# Changing a nanobody against lipoprotein NlpC

The target is lipoprotein NlpC from Gammaproteobacteria: MNVPLSSSPSFTNVYKEWKGTPYKLGGTTQKGIDCSAFVQVGFADVLNMQLPRTTAEQARKGKWVDIKALKKGDLVFFKTGRRLRHVGIYMGNSEFLHASTSQGVMISNLKNPYWQRTYWQARRITP

The starting nanobody, numbered sequentially along its chain, is: QVQLVESGGGLVQPGRSLRLSCAASGYSIRLAPLAWYRQAPGKQRELVASITFLNETEYADSVKGRFTISRDNGKNTVYLQMNSLKPEDTAVYYCNVPEENYWGQGTQVTVSS

The predicted pose of the binder on its target:
Amino acid sequence: MNVPLSSSPSFTNVYKEWKGTPYKLGGTTQKGIDCSAFVQVGFADVLNMQLPRTTAEQARKGKWVDIKALKKGDLVFFKTGRRLRHVGIYMGNSEFLHASTSQGVMISNLKNPYWQRTYWQARRITP
Amino acid sequence: QVQLVESGGGLVQPGRSLRLSCAASGYSIRLAPLAWYRQAPGKQRELVASITFLNETEYADSVKGRFTISRDNGKNTVYLQMNSLKPEDTAVYYCNVPEENYWGQGTQVTVSS
């Protein structure tokens, strides 16, 4: 049985399934998930790719991408504290999908002053 | 509806202390990064202090050692303890939830000799 087109793997469908899932440092489930684990879920589900568990390892994968050249599926990274790093999946139109510490899984905008100020780099992961 | 309400500002002499409070409603501050900004007349708004969800704090160089940001999740409130106040600290102080770009209305702090 083929999965209906509306349930086909896509980052939009990952968002619909996980929206509002609370943040939990070290978490990997819909009861609580952290930012890098959520990126792992997205890449496994949509792209059939296995990414490293941690934000630091993910930040070294793939090729560096200029912010002006972002494409849907690129990873966007932020420095949210001295030792805190954050990661999300670029969705196009300045939007990224991530597990926010305060709001859980959501879509945020790179034009928001906080995300602009904390922006670190982007990476494109290819097989 | 999210509201951030600052309080605790006022007129004080140099060297004195004030404690600012920012009560949040409609939004849980528990795992949120939080910040205090200030804006003096004719100047750009500047970051004064921030606190991460793991309680790592950062301060502007001009206030380091004198100001302390903290939170009370039970009261859904963030604080700025301001010690050894100087005339240069005169500004409107704003509470901010950076991830959502929420801002309070501000509270005036005036330090005059």
């Amino acid at each position: 049985m083929n999965v209906p087109l509306s349930s086909s793997p896509s980052f939009t469908n990952v968002y619909k399934e996980w929206k509002g899932t609370p943040y939990k440092l070290g978490g990997t489930t819909q009861k609580g998930i952290d930012c890098s684990a959520f990126v792992q879920v997205g890449f496994a589900d949509v792209l059939n790719m296995q990414l490293p568990r941690t934000t630091a390892e993910q930040a070294r994968k793939g090729k560096w991408v200029d912010i002006k050249a972002l494409k849907k599926g690129d990873l966007v990274f932020f420095k949210t504290g001295r030792r805190l790093r954050h990661v999300g999946i670029y969705m196009g139109n300045s939007e990224f999908l991530h597990a926010s510490t305060s709001q859980g899984v959501m879509i945020s905008n790179l034009k928001n002053p906080y995300w602009q100020r904390t922006y670190w780099q982007a990476r494109r992961i290819t097989p | 509806q999210v509201q951030l309400v600052e309080s605790g500002g006022g007129l004080v002499q140099p060297g004195r202390s004030l404690r600012l409070s920012c009560a949040a409603s409609g939004y849980s501050i528990r795992l949120a990064p939080l910040a205090w900004y200030r804006q003096a007349p004719g100047k750009q708004r500047e970051l004064v202090a921030s606190i991460t969800f793991l309680n790592e704090t950062e301060y502007a160089d001009s206030v380091k050692g004198r100001f302390t940001i903290s939170r009370d999740n039970g009261k859904n409130t963030v604080y700025l303890q301001m010690n050894s106040l100087k005339p240069e600290d005169t500004a409107v102080y704003y509470c901010n939830v950076p991830e959502e770009n929420y801002w309070g209305q501000g509270t005036q702090v005036t330090v005059s000799s």

All structures here are computed, and the effect of each change is judged from a prediction of the interface, not from a measurement.

## Glu56Ile + Glu58Asp

What happens when two glutamates in the binder's CDR2 become isoleucine and aspartate?

Predicted affinity falls sharply. Both glutamates form salt bridges with target Arg82, and Glu56 also hydrogen-bonds to its backbone, whereas the candidate cannot be placed reliably on the target. Removing one charge and shortening the other's reach probably loosens the hold on this arginine, though neither change can be blamed alone.

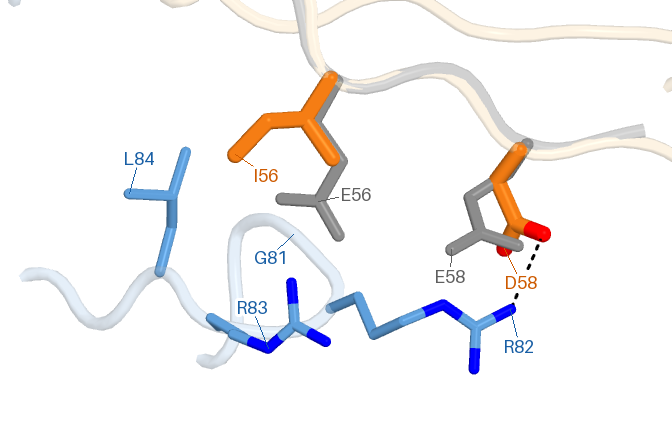
Glu56Ile + Glu58Asp beside target Gly81 to Leu84, with old side chains in gray, new ones in orange and target residues in blue. In every panel, a dashed line is a polar contact in that particular model; the discussion ignores those that don't recur across predictions.

## Tyr27Phe

How does the binder fare without the hydroxyl of Tyr27 in CDR1?

It is a far poorer predicted binder. Tyr27 hydrogen-bonds to target Ser102, which phenylalanine's side chain cannot do, and the binding arrangement becomes uncertain. This particular baseline seems to depend on that bond.

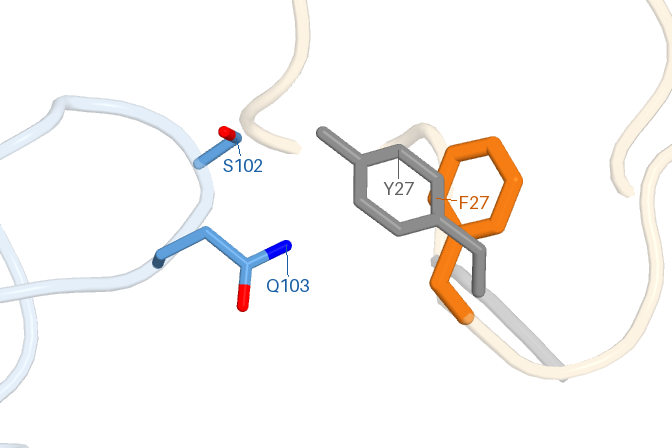
Tyr27Phe overlaid on the baseline pose, near target Ser102 and Gln103.

## Tyr27Trp + Asn101Thr

What comes of pairing tryptophan at binder position 27 with threonine at 101 in CDR3?

The modelled interaction gets much weaker. In the baseline, Tyr27 bonds to target Ser102 and Asn101 rests against target Pro113, but the candidate has no dependable placement. The larger ring may be unable to reproduce tyrosine's bond, although its effect cannot be separated from that of the threonine.

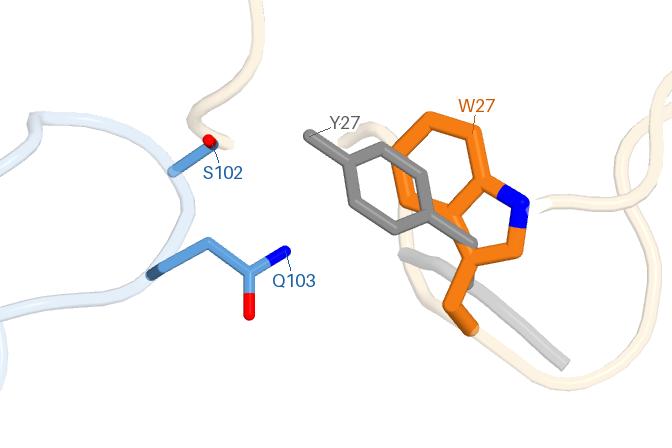
Tyr27Trp overlaid on the baseline pose, near target Ser102 and Gln103.

## Glu99Val

What does valine do in place of Glu99 in the binder's CDR3?

Predicted affinity drops steeply. Glu99 hydrogen-bonds to target Ser100 and Ser102, lies against Tyr114 and Trp115, and bonds through its backbone to Asn112. Valine lacks both the reach and the carboxylate, which plausibly explains why no convincing complex emerges.

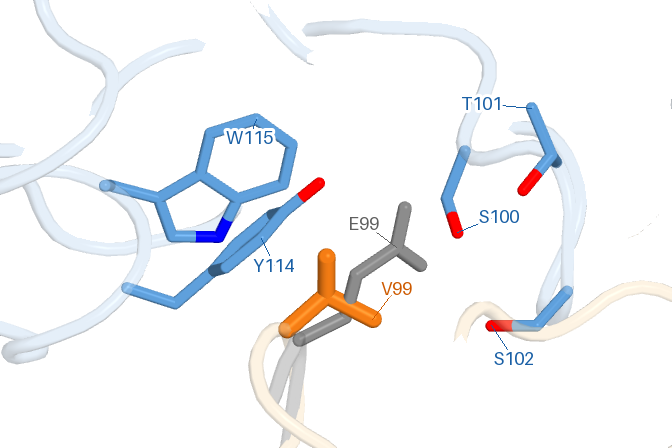
Glu99Val overlaid on the baseline pose, among target Ser100, Thr101, Ser102, Tyr114 and Trp115.

## Asn101Leu

How does leucine compare with asparagine at binder position 101?

It makes a poorer predicted binder. Asn101 sits against target Pro113, a seemingly suitable partner for a nonpolar side chain, yet with leucine the binder's placement is in doubt. That contact alone does not explain the loss.

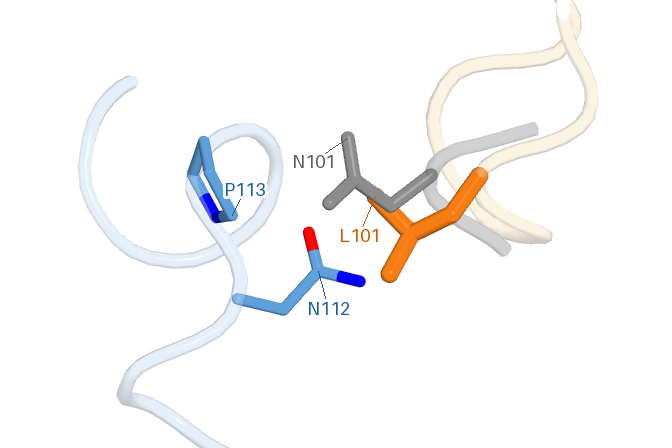
Asn101Leu beside target Asn112 and Pro113.

## Glu100Met

What follows when methionine replaces Glu100 in the binder's CDR3?

Predicted affinity is essentially unchanged, and the starting design remains the baseline. Both side chains lie against target Gln103, suggesting that this contact needs a long, flexible chain more than a charge.

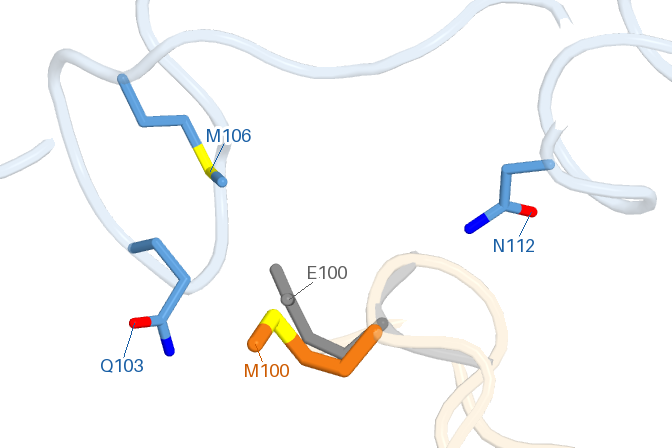
Glu100Met near target Gln103, Met106 and Asn112.

## Val97Leu

What is the effect of enlarging Val97, in the binder's CDR3, to leucine?

The modelled interaction gets stronger, and this candidate becomes the baseline. Neither residue touches the target consistently. However, binder Tyr27 now nestles against target Ser102 and Gln103 and gains a hydrogen bond to Gln103, so leucine may act indirectly by adjusting how the binder's loops sit.

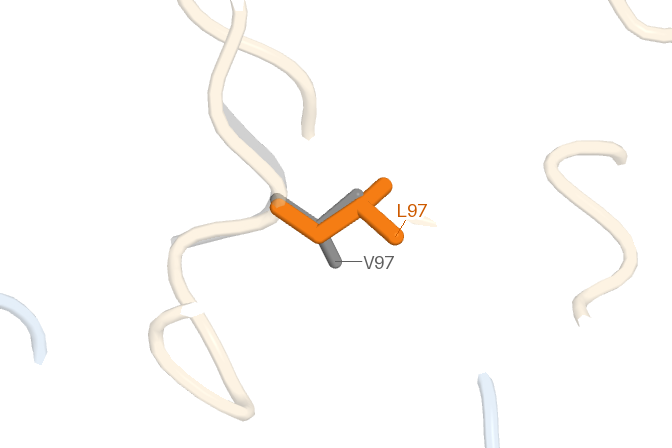
Val97Leu, with no target residue close enough to be drawn.

## Phe53Asp

How does the binder respond to aspartate in place of Phe53 in CDR2?

Its predicted affinity falls a long way. The phenyl ring contacts target Tyr23, Leu84 and Thr101, while the aspartate version finds no reliable docking position. A short, charged side chain is probably a poor match for this largely nonpolar patch.

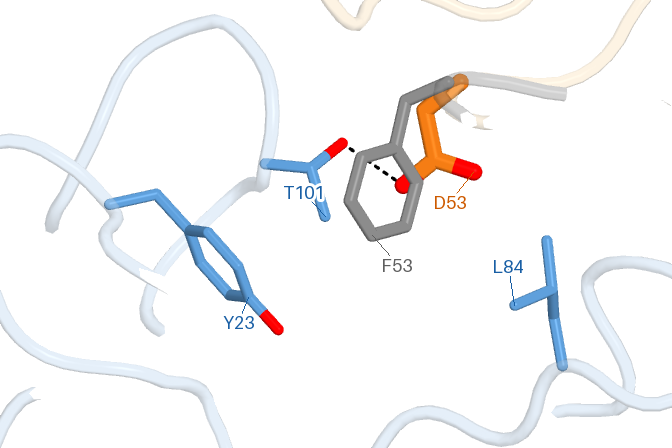
Phe53Asp among target Tyr23, Leu84 and Thr101.

## Thr52Tyr

What if the neighboring binder residue, Thr52, becomes tyrosine?

The result is a much poorer predicted binder. Threonine fits against target Leu84, and with tyrosine the complex can no longer be modelled with confidence. The likely difficulty is too little room for an aromatic ring.

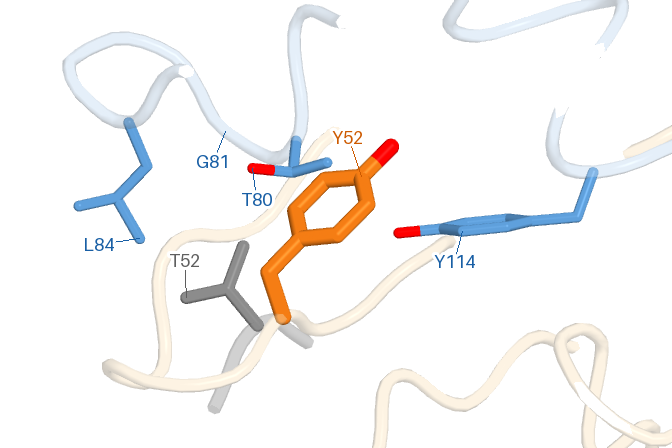
Thr52Tyr near target Thr80, Gly81, Leu84 and Tyr114.

## Leu31Gln

What happens when Leu31 in the binder's CDR1 gives way to glutamine?

Predicted affinity rises greatly, and the change is carried forward. Gln31 keeps leucine's backbone hydrogen bond to target Thr101, gives up the packing there, and adds a bond to the backbone of target Tyr23. Elsewhere, binder Glu99 gains bonds to target Thr101, Trp115 and the Ser102 backbone, while binder Tyr27 loses its bond to Gln103. The amide appears to supply a polar anchor that leucine cannot.

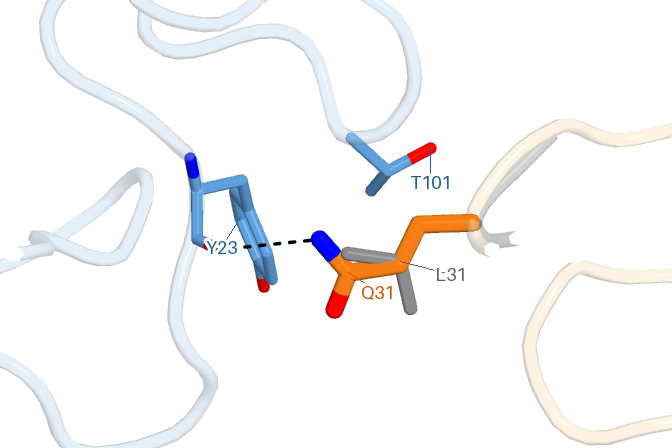
Leu31Gln beside target Tyr23 and Thr101.

## Phe53Glu

How does glutamate fare at binder position 53?

The modelled interaction gets far weaker. Of the ring's target partners, glutamate keeps Thr101 but loses Tyr23 and Leu84, and binder Glu99 loses its bond to the target Ser102 backbone. Together with the aspartate result, this suggests that the patch needs nonpolar cover, which neither acid provides.

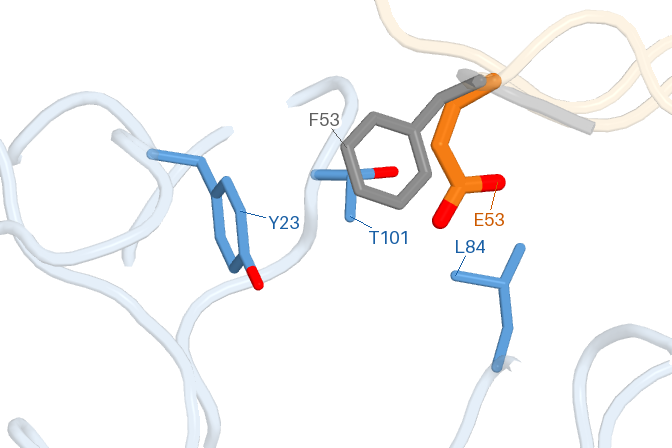
Phe53Glu among target Tyr23, Leu84 and Thr101.

## Glu58Asp + Glu100Met

What do aspartate at binder position 58 and methionine at 100 do together?

They give a better predicted binder, and both enter the baseline. Asp58 only grazes target Arg82, where Glu58 makes a salt bridge. Met100 stays against target Gln103 but lacks glutamate's hydrogen bond to Ser102. Binder Gln31 gains a bond to the target Thr101 backbone, while binder Glu99 loses its backbone bond to Trp115.

These contacts do not readily explain the gain. Glu100Met alone is neutral on an earlier baseline, but neither change is isolated on this one.

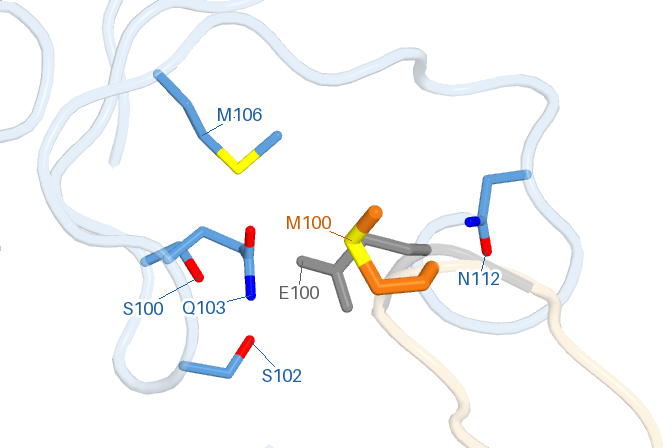
Glu100Met near target Ser100, Ser102, Gln103, Met106 and Asn112.

## Tyr27Phe on the current baseline

What does removing the hydroxyl of binder Tyr27 do in this setting?

Predicted affinity rises, and Phe27 is kept. Tyrosine's hydrogen bond to target Ser102 disappears, and the ring now only brushes Ser102 and Gln103. Meanwhile, binder Ala32 meets target Ser102, Met100 reaches target Met106, and Glu99 regains its backbone bond to target Trp115, although Gln31 loses its bond to the target Thr101 backbone.

The same change is very damaging in the starting design. The intervening changes may have anchored the binder well enough to make the tyrosine's bond dispensable.

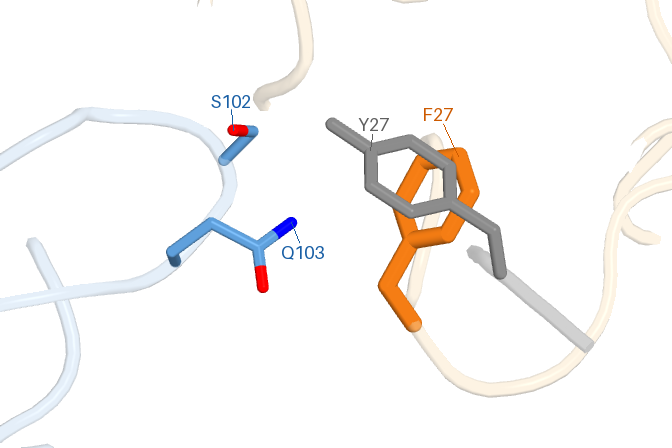
Tyr27Phe beside target Ser102 and Gln103.

## Pro33Ile

What results from exchanging Pro33 in the binder's CDR1 for isoleucine?

The modelled interaction weakens greatly. Both residues only skim the target, but other contacts go: binder Ala32 leaves target Ser102, Phe53 leaves target Tyr23, and Pro98 loses its backbone bond to target Asn112. A new bond from binder Glu56 to the target Arg83 backbone does not compensate. Proline's rigidity probably holds the surrounding residues in place.

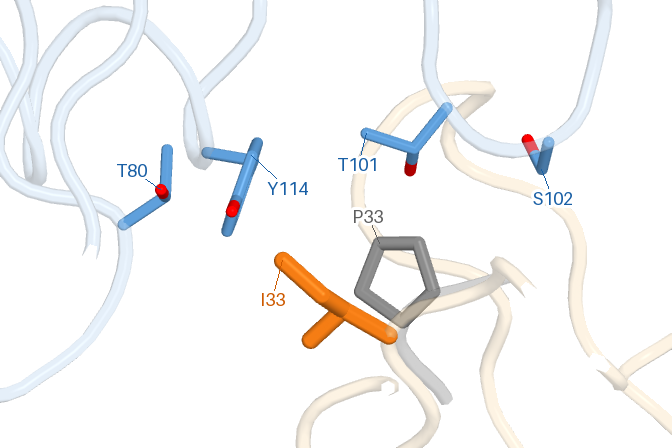
Pro33Ile near target Thr80, Thr101, Ser102 and Tyr114.

## Gln31Lys

How does lysine compare with glutamine at binder position 31?

It makes a far poorer predicted binder. Lysine preserves the hydrogen bonds to target Thr101 and the Tyr23 backbone, but loses glutamine's close fit against both residues. A neutral amide may suit this spot better than a longer, charged chain that is costly to shield from water.

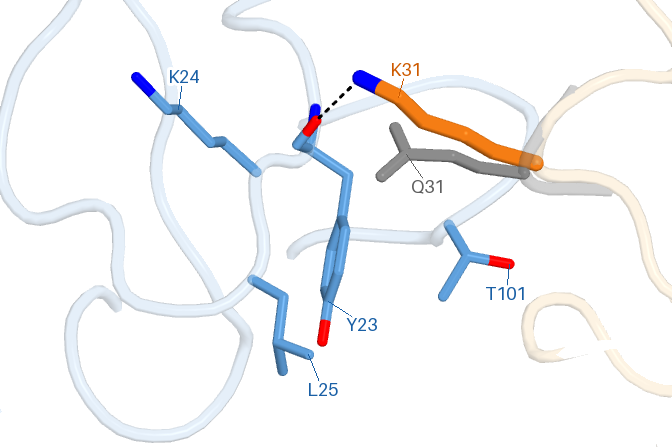
Gln31Lys near target Tyr23, Lys24, Leu25 and Thr101.

## Thr57Tyr

What happens with tyrosine in place of Thr57 in the binder's CDR2?

Predicted affinity holds about level, so the baseline keeps threonine. Either residue bonds to target Arg82 through its own backbone, which may be why the side chain matters little. An added bond from binder Glu56 to the target Arg83 backbone brings no clear benefit.

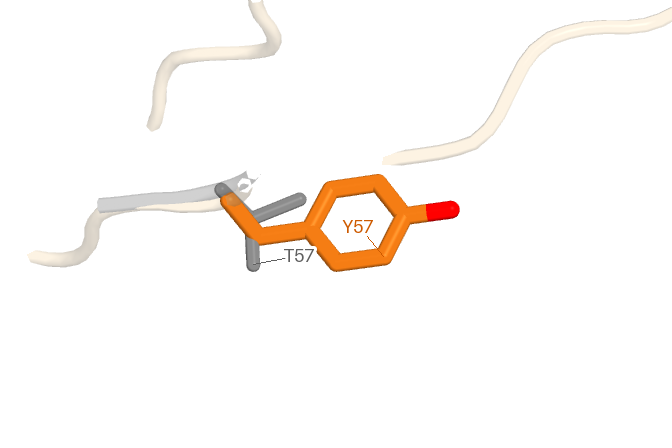
Thr57Tyr, with no target residue near enough to be shown.

## Glu56Pro + Asp58Asn

What is the effect of proline at binder position 56 together with asparagine at 58?

Predicted affinity falls heavily. Glu56 lies along target Arg82 and bonds to its backbone, and Asp58 grazes it, but neither replacement keeps a consistent target contact. Binder Thr52 and Leu54 also part from target Leu84, and Gln31 loses its packing with target Thr101. New contacts, from Phe53 to target Leu25 and from Glu99 to target Thr101, do not offset this. Proline may distort CDR2, and the lost negative charges may also matter.

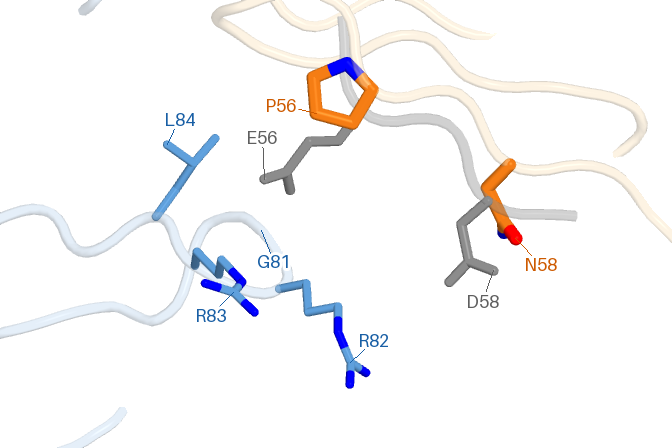
Glu56Pro + Asp58Asn beside target Gly81, Arg82, Arg83 and Leu84.

## Ser28Tyr

How does the binder fare when Ser28 in CDR1 becomes tyrosine?

The modelled interaction gets weaker. Serine lightly touches target Ser102, while tyrosine finds no lasting partner. So small a contact hardly explains the decline, though the bulky ring may disturb the loop.

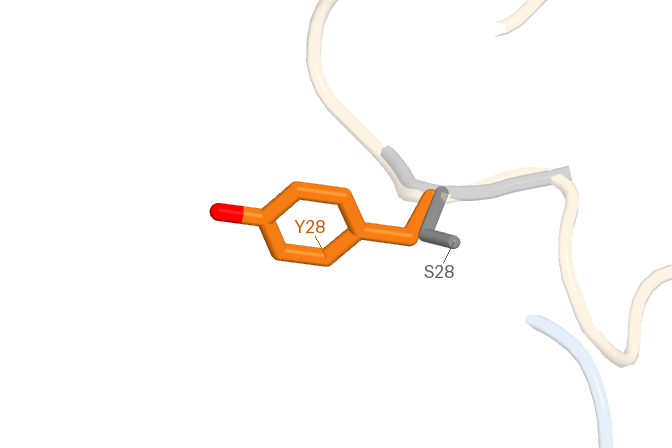
Ser28Tyr, with no target residue close enough to appear.

## Leu97Ser

What does serine do at binder position 97?

Predicted affinity falls, and leucine stays. Leu97 brushes target Ser102 and Gln103; serine makes no stable contact, and binder Glu99 loses its backbone bond to target Trp115. Since leucine outperforms both valine and serine, its nonpolar bulk probably supports the shape of CDR3.

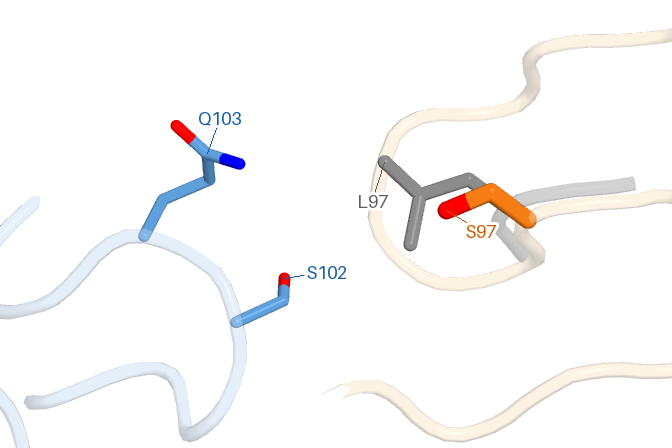
Leu97Ser near target Ser102 and Gln103.

## Tyr27Phe + Leu31Gln + Glu58Asp + Val97Leu + Glu100Met

The best design overall carries these five changes. It is a far better predicted binder than the starting nanobody, and its interface is modelled with confidence.

Its sequence is: QVQLVESGGGLVQPGRSLRLSCAASGFSIRQAPLAWYRQAPGKQRELVASITFLNETDYADSVKGRFTISRDNGKNTVYLQMNSLKPEDTAVYYCNLPEMNYWGQGTQVTVSS

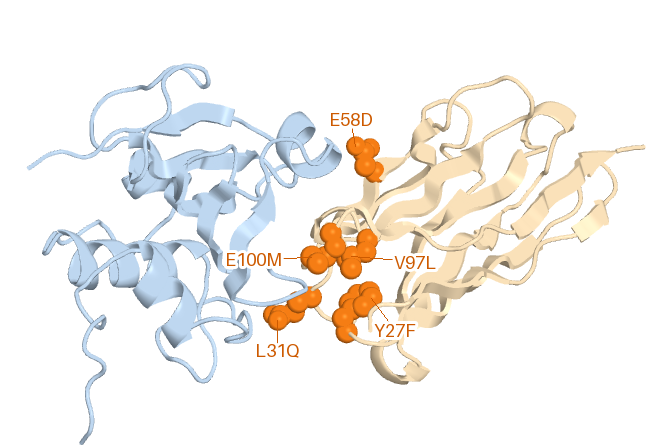
The final complex, with the target in pale blue, the binder in pale orange and side chains that differ from the start as orange spheres.

## What this target wants from a binder

The predictions favor an interface shared among all three binder loops. In CDR1, they favor a neutral amide at position 31, bonding to the target Tyr23 backbone and fitting against Thr101. In CDR3, they favor glutamate at 99, which bonds to target Ser100 and Ser102 and lies against Tyr114 and Trp115. Beside it, binder Pro98 contacts target Asn112 and Tyr114, and a flexible methionine at 100 can span target Gln103 and Met106.

In CDR2, the preferred arrangement is an aromatic ring at 53 covering target Tyr23, Leu84 and Thr101, flanked by compact Thr52 and nonpolar Leu54. Binder Glu56 and the backbone of position 57 hold target Arg82, while a salt bridge from position 58 appears dispensable. Binder Pro33 and Leu97 are also favored despite scant target contact, probably because they shape the loops.

The predictions argue against acids at binder position 53, lysine at 31, valine at 99, leucine at 101, bulky tyrosine at 28 or 52, and the paired changes that remove Glu56. At position 27 they depend on context, favoring tyrosine in the starting design and phenylalanine once the other four changes are in place.